The target was a DUF4267 domain-containing protein from Actinomycetes.

Target sequence: MEKEQARQLAETVAWGRIAIGVTALVAPTLPLRPWVGRDFAWQPRAKLLARSLGARDLALGIGVILALRHDGPVRGWVEGSGVADAGDCLSTLLAFGKLPKSGRWLVLLSAAGAAAAARIAAPAVD

Starting nanobody, numbered sequentially along the chain: QVQLQESGGGLVQAGGSLRLSCAASGNPISTYAMGWYRQAPGKEREFVAAIYWDGDTAYADSVKGRFTISRDNAKNTVYLQMNSLKPEDTAVYYCASDYNDYWGQGTQVTVSS

The predicted pose of the binder on its target:
Amino acid sequence: MEKEQARQLAETVAWGRIAIGVTALVAPTLPLRPWVGRDFAWQPRAKLLARSLGARDLALGIGVILALRHDGPVRGWVEGSGVADAGDCLSTLLAFGKLPKSGRWLVLLSAAGAAAAARIAAPAVD
Amino acid sequence: QVQLQESGGGLVQAGGSLRLSCAASGNPISTYAMGWYRQAPGKEREFVAAIYWDGDTAYADSVKGRFTISRDNAKNTVYLQMNSLKPEDTAVYYCASDYNDYWGQGTQVTVSS
Repeated sequence: MEKEQARQLAETVAWGRIAIGVTALVAPTLPLRPWVGRDFAWQPRAKLLARSLGARDLALGIGVILALRHDGPVRGWVEGSGVADAGDCLSTLLAFGKLPKSGRWLVLLSAAGAAAAARIAAPAVD
Repeated sequence: QVQLQESGGGLVQAGGSLRLSCAASGNPISTYAMGWYRQAPGKEREFVAAIYWDGDTAYADSVKGRFTISRDNAKNTVYLQMNSLKPEDTAVYYCASDYNDYWGQGTQVTVSS
């Protein structure tokens, strides 16, 4: 993958991660409903964890954007984002049978796609 | 900013019904999720029912089949219809939005046996 293409992919994924992070901070039941179910999403402890995960995604996404804008090293931020996405995949797989039937696939495929994008882009972003 | 005002609480005999209302001001309720929690004396606040912006609903197991949440987007108001009330339903009921975890002042529901 060419450097320009890798940087564009990393930026696109980072903006998506920022959007998800902000959404989880402001309206945590929105990302929670497809992932953990409509009833559990309203539990105060579930909201707490969703906001914490949102802060994680926001920090990772902002890290990529700032590195790109200031010509700093981008690779570490992209790889860190990929690790987080792989962790989300693993967590979803470990609970797979207890998650909402369509939402579990949505989250699994989205997280796997983002992790794959990080794997492909990271060697070429710098 | 969202401001929430609950109403419709009161004293009712077991087996009776009440309808709670939550009038929201500010942003349209069609853009976020709204819900109800309750807190009995000496107990932790617990989830009761919620309605999402797309009309999907959620209920605690203890109220399924007896309580119905609904909304009127034109009046910017969410309702909780409580049927077949039990003494165990006695609590302060709070309206809440998913947005910023904002809470109303609460309305007392008392179910006598």

Nothing was measured in a lab, so every structure and outcome here is a computed prediction.

## Design 1: A33S

Against the target, the A33S variant was predicted to perform far better than the starting nanobody, and it became the incumbent. This CDR1 position rested against target Trp42 both before and after. Elsewhere, binder Phe47 picked up contact with target Asp39, and binder Asp98 formed a salt bridge to target Lys47. Serine may have suited the polar surroundings while staying small, but it made no new contact that explained the gain.

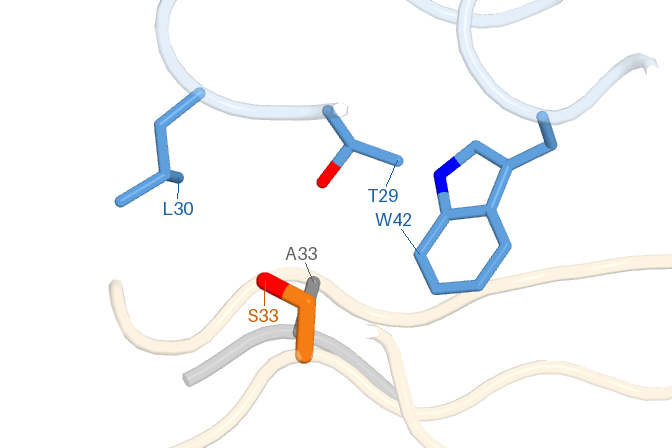
A33S beside target Thr29, Leu30 and Trp42, with the old side chain gray, the new one orange and target residues blue. The close-ups each come from a single predicted structure, whose polar contacts are dashed; only those that persist from model to model count as bonds in the text.

## Design 2: G35N+D54E

With G35N+D54E in place, modelled engagement of the target was far worse than the incumbent's, and no reliable pose emerged. In CDR1, Gly35 had grazed target Trp42, while Asp54 in CDR2 had paired with target Arg33. Both replacements were larger, so crowding was plausible, but neither could be singled out.

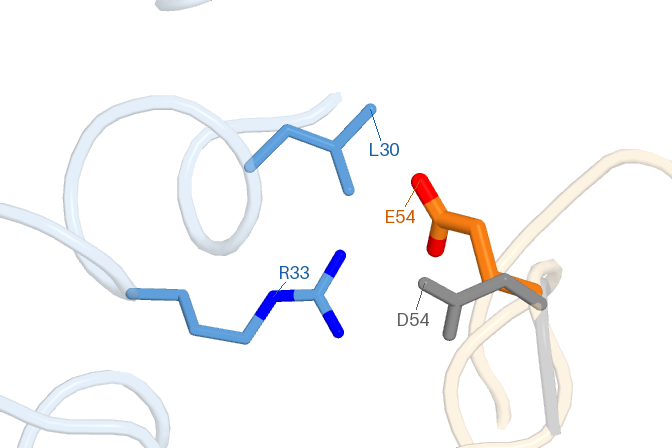
D54E near target Leu30 and Arg33, overlaid on the earlier pose.

## Design 3: A50K+S97F

Following A50K+S97F, the binder was expected to bind far less tightly. Ala50 in CDR2 had sat against target Trp42, and Ser97 in CDR3 had just reached target Lys47. The variant could not be placed with confidence. A long, charged lysine may have obstructed the tryptophan, though the bulky phenylalanine could also have been responsible.

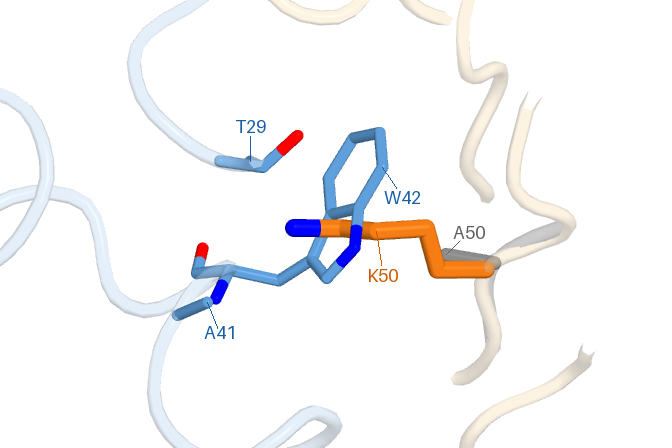
A50K with target Thr29, Ala41 and Trp42, overlaid on the earlier pose.

## Design 4: S33V+Y52W

When the binder carried S33V+Y52W, its predicted affinity fell sharply. Tyr52 in CDR2 had contacted target Thr29, Arg33, Arg38 and Trp42, hydrogen bonding to Trp42 and the Arg38 backbone. Tryptophan lacks that hydroxyl and takes more room, while valine added branching where binder Ser33 had met the same Trp42. Without a dependable pose, either remained a possible cause.

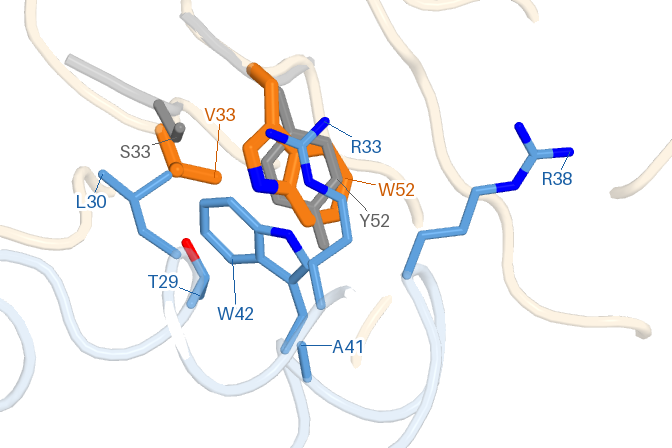
S33V+Y52W around target Arg33, Arg38 and Trp42, superimposed on the earlier pose.

## Design 5: D101S

Once D101S was made, the computed interaction was severely undermined and the binding arrangement became uncertain. Asp101 in CDR3 had formed salt bridges with target Lys47 and Arg51. Neutral serine cannot make those, so this single change suggested that the basic patch needed an acidic partner.

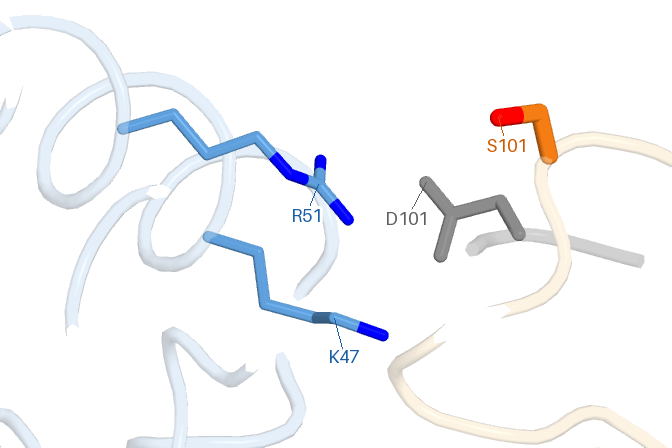
D101S facing target Lys47 and Arg51, set onto the earlier pose.

## Design 6: Y99G

The Y99G variant performed far worse against the target than the incumbent in the prediction, with no trustworthy pose. Tyr99 in CDR3 had leaned on target Val26. Glycine removed that packing surface and probably also loosened the loop next to binder Asp98.

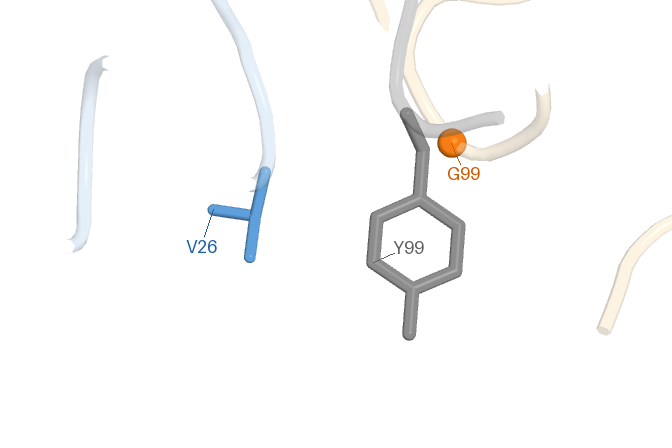
Y99G beside target Val26, overlaid on the earlier pose.

## Design 7: S33G+Y52E

With S33G+Y52E in place, the target was predicted to be engaged far more poorly. Binder Ser33 and Tyr52 had both touched target Trp42. The new contacts were uncertain, but deleting one side chain and trading an aromatic ring for a carboxylate likely left the tryptophan less well enclosed.

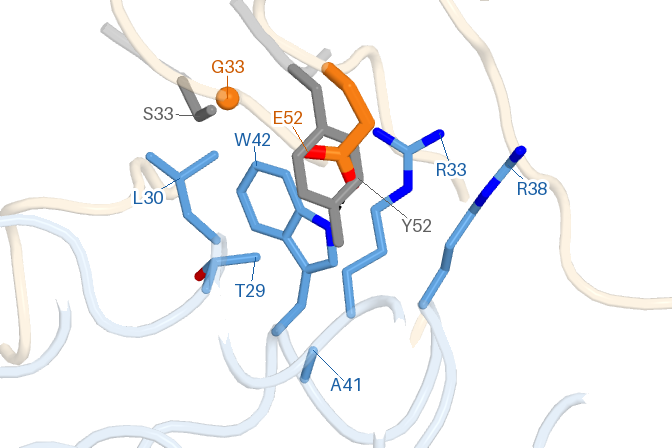
S33G+Y52E with target Arg33, Arg38 and Trp42.

## Design 8: M34L+D54Y

Following M34L+D54Y, modelled binding was much weaker and no clear pose was found. Met34 in CDR1 had only brushed target Trp42, whereas binder Asp54 had held a salt bridge to target Arg33. Losing that charge was the simpler explanation, although the leucine's effect was not separated.

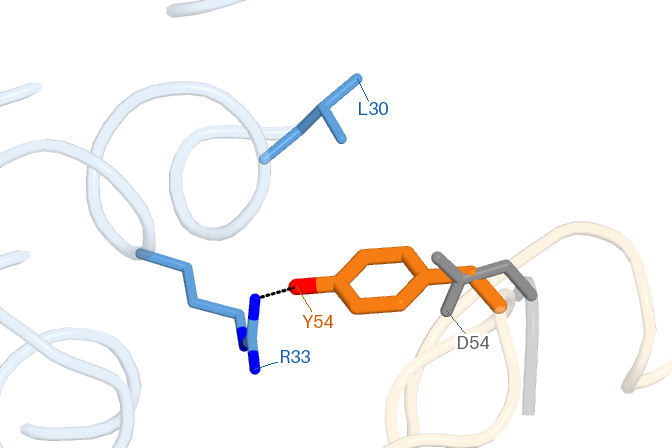
D54Y next to target Leu30 and Arg33.

## Design 9: G35A+Y52H

When the binder carried G35A+Y52H, its expected affinity dropped steeply, leaving its placement unresolved. Histidine may have been too short to reproduce binder Tyr52's hydrogen bonds to target Arg38 and Trp42. The methyl added at binder position 35 could also have intruded on that tryptophan.

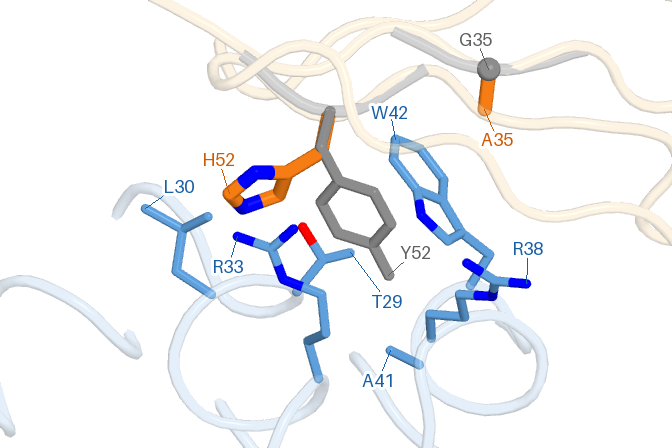
G35A+Y52H near target Arg33, Arg38 and Trp42, set onto the earlier pose.

## Design 10: M34I+W53Y

Once M34I+W53Y was made, the predicted interaction was strengthened, and both changes joined A33S in the incumbent. Trp53 in CDR2 had only skimmed target Leu30 and Arg33, but Tyr53 settled against Leu30. Binder Ile34 stayed as marginal to target Trp42 as methionine had been, and binder Asp98 lost its salt bridge to target Lys47. The smaller ring may have fitted better, though isoleucine could have helped indirectly.

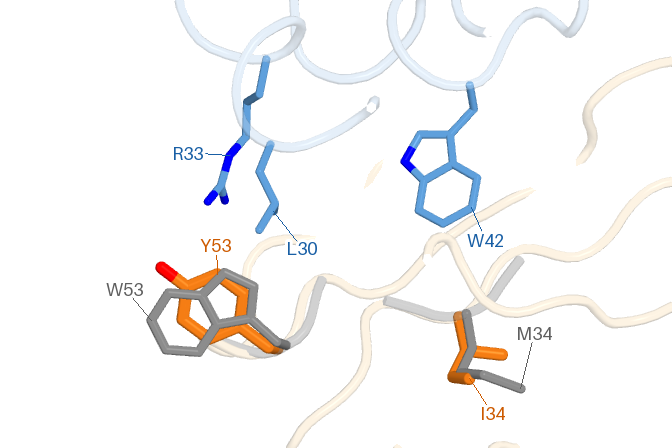
M34I+W53Y with target Leu30, Arg33 and Trp42.

## Design 11: D54E+T57S

Against the target, the D54E+T57S variant was computed to perform worse than the new incumbent. In CDR2, Glu54 kept the salt bridge to target Arg33, and Ser57 kept the backbone hydrogen bond to target Arg38. The contacts therefore did not explain the decline.

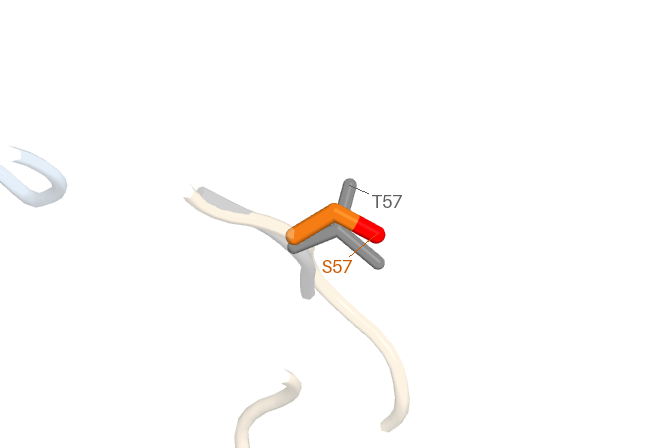
T57S, with no target residue near enough to be drawn.

## Design 12: S33N+Y99L

With S33N+Y99L in place, predicted engagement was about as good as the incumbent's, and neither change was kept. Binder Asn33 stayed against target Trp42 and added a hydrogen bond to target Thr29, while binder Leu99 took over tyrosine's packing on target Val26. The extra bond may have been worth little, or the two changes may have offset each other.

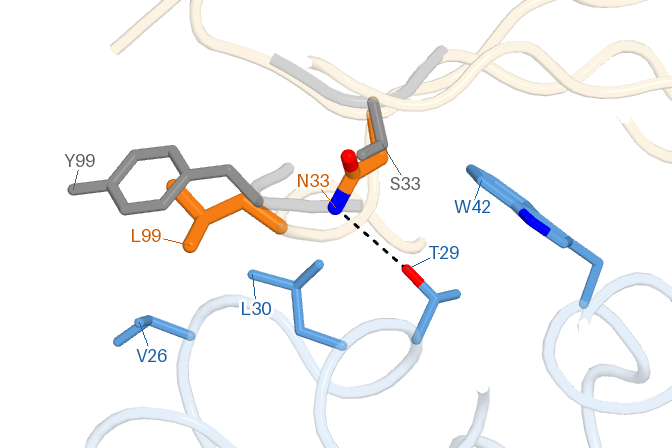
S33N+Y99L alongside target Val26, Thr29 and Trp42.

## Design 13: Y53E+D101E

Following Y53E+D101E, the binder was predicted to hold the target far less tightly, with no credible pose. Glutamate put a charge where binder Tyr53 had met the target's hydrophobic Leu30. Binder Glu101 kept the charge that had paired with target Lys47 and Arg51, but on a longer side chain. Either could have spoiled the fit.

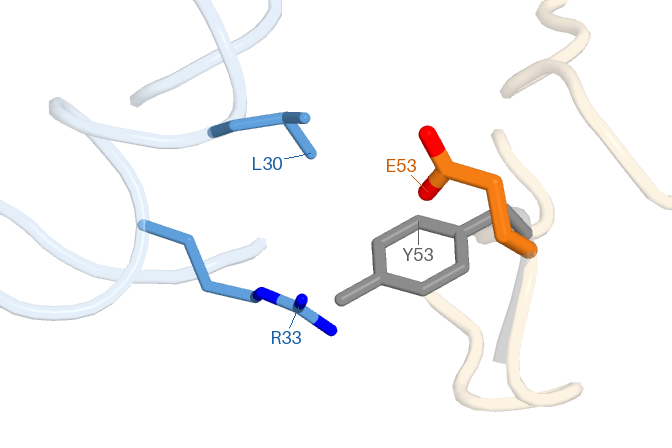
Y53E by target Leu30 and Arg33, superimposed on the earlier pose.

## Design 14: Y99L+N100Y

When the binder carried Y99L+N100Y, its computed affinity rose, and this design became the incumbent. Asn100 in CDR3 had made no consistent contact, whereas Tyr100 lay against target Val26 and shared a backbone-to-backbone hydrogen bond with it. Binder Leu99 only lightly touched target Val26 and Ala27.

Binder Asp98 gained packing on target Trp42 and recovered its salt bridge to target Lys47, which binder Asp101 gave up. Binder Phe47 and Ala58 lost contact with target Asp39 and Arg38, respectively. A better-seated CDR3 probably outweighed those losses, though neither change was tested alone.

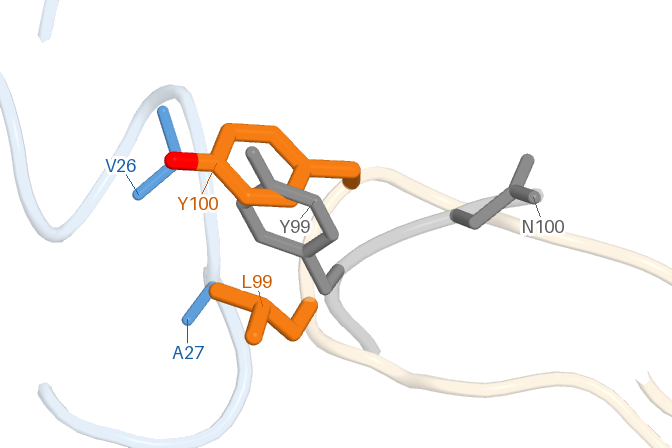
Y99L+N100Y beside target Val26 and Ala27.

## Design 15: Y52H+D98L

Once Y52H+D98L was made, the modelled interaction was badly weakened and its geometry became unreliable. Asp98 in CDR3 had hydrogen bonded to target Thr29 and paired with target Lys47, while binder Tyr52 had bonded to target Arg38 and Trp42. Two polar networks were probably disturbed at once, so the blame could not be divided.

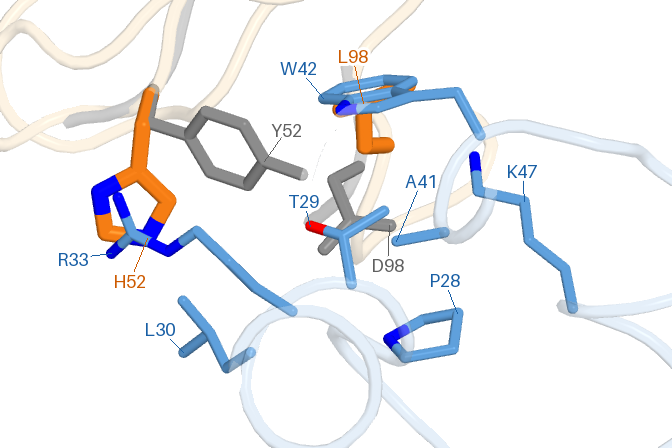
Y52H+D98L among target Thr29, Arg33, Trp42 and Lys47, overlaid on the earlier pose.

## Design 16: A96V+Y100W

Against the target, the A96V+Y100W variant was predicted to perform on par with the incumbent, which was retained. Binder Trp100 preserved the packing and backbone hydrogen bond with target Val26. Val96 in CDR3, like alanine, hardly reached target Trp42. The extra bulk seemed tolerated but bought no new contact.

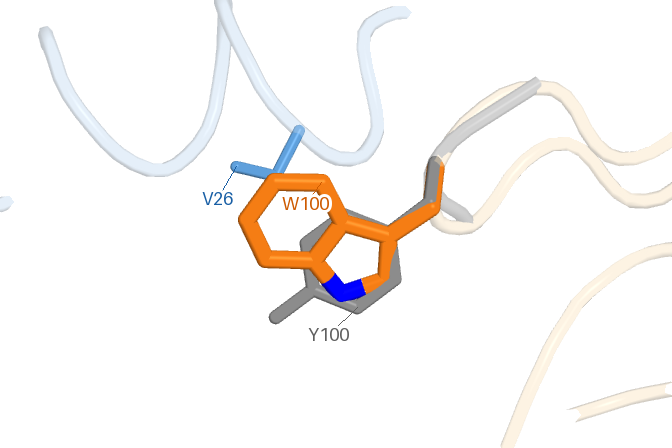
Y100W next to target Val26.

## Design 17: D98L

With D98L alone in place, computed engagement was far worse than the incumbent's, and no convincing pose remained. Binder Asp98 had nestled against target Ala27, Pro28, Thr29 and Trp42. Leucine could offer packing, but its side chain could replace neither the hydrogen bonds to Thr29 nor the salt bridge to target Lys47, which likely explained the loss.

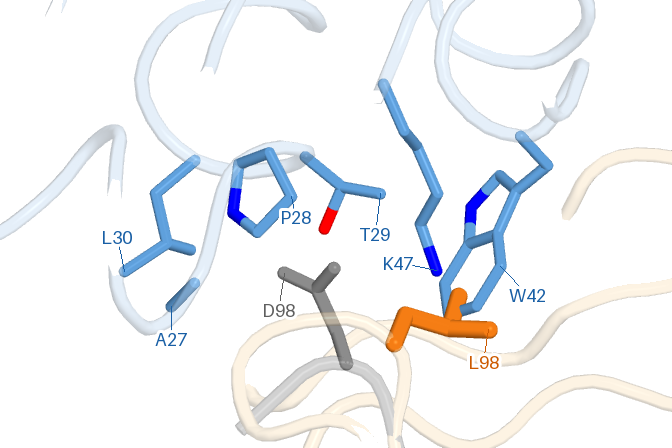
D98L near target Ala27, Thr29, Trp42 and Lys47, set onto the earlier pose.

## What the predictions favored

The best overall was design 14, which carried A33S+M34I+W53Y+Y99L+N100Y. It was predicted to bind far better than the start, with a confidently modelled interface.

Final sequence: QVQLQESGGGLVQAGGSLRLSCAASGNPISTYSIGWYRQAPGKEREFVAAIYYDGDTAYADSVKGRFTISRDNAKNTVYLQMNSLKPEDTAVYYCASDLYDYWGQGTQVTVSS

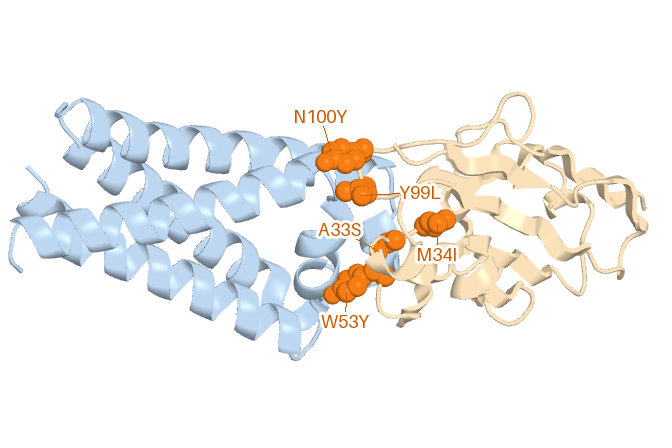
The whole final complex, with the target pale blue, the binder pale orange and side chains that differ from the start as orange spheres.

The predictions favored enclosing target Trp42 with small binder residues, Ser33 and Ala50, and the aromatics Tyr37, Phe47 and Tyr52. Every design that replaced Tyr52 fared far worse, although each carried a second change.

Around that core, they favored short acidic side chains. Binder Asp54 and Asp56 faced target Arg33, with Asp56 also reaching target Arg38. Binder Asp98 served target Thr29 and Lys47, and binder Asp101 served target Arg51. The target's hydrophobic Leu30 and Val26 were suited by aromatic rings at binder positions 53 and 100, respectively.

The clearest things to avoid, each shown by a single change, were losing the carboxylate at binder position 98 or 101 and putting glycine at 99. Paired changes gave weaker warnings against charge at 50 or 53, a side chain at 35, and lengthening Asp54 or Asp101 to glutamate.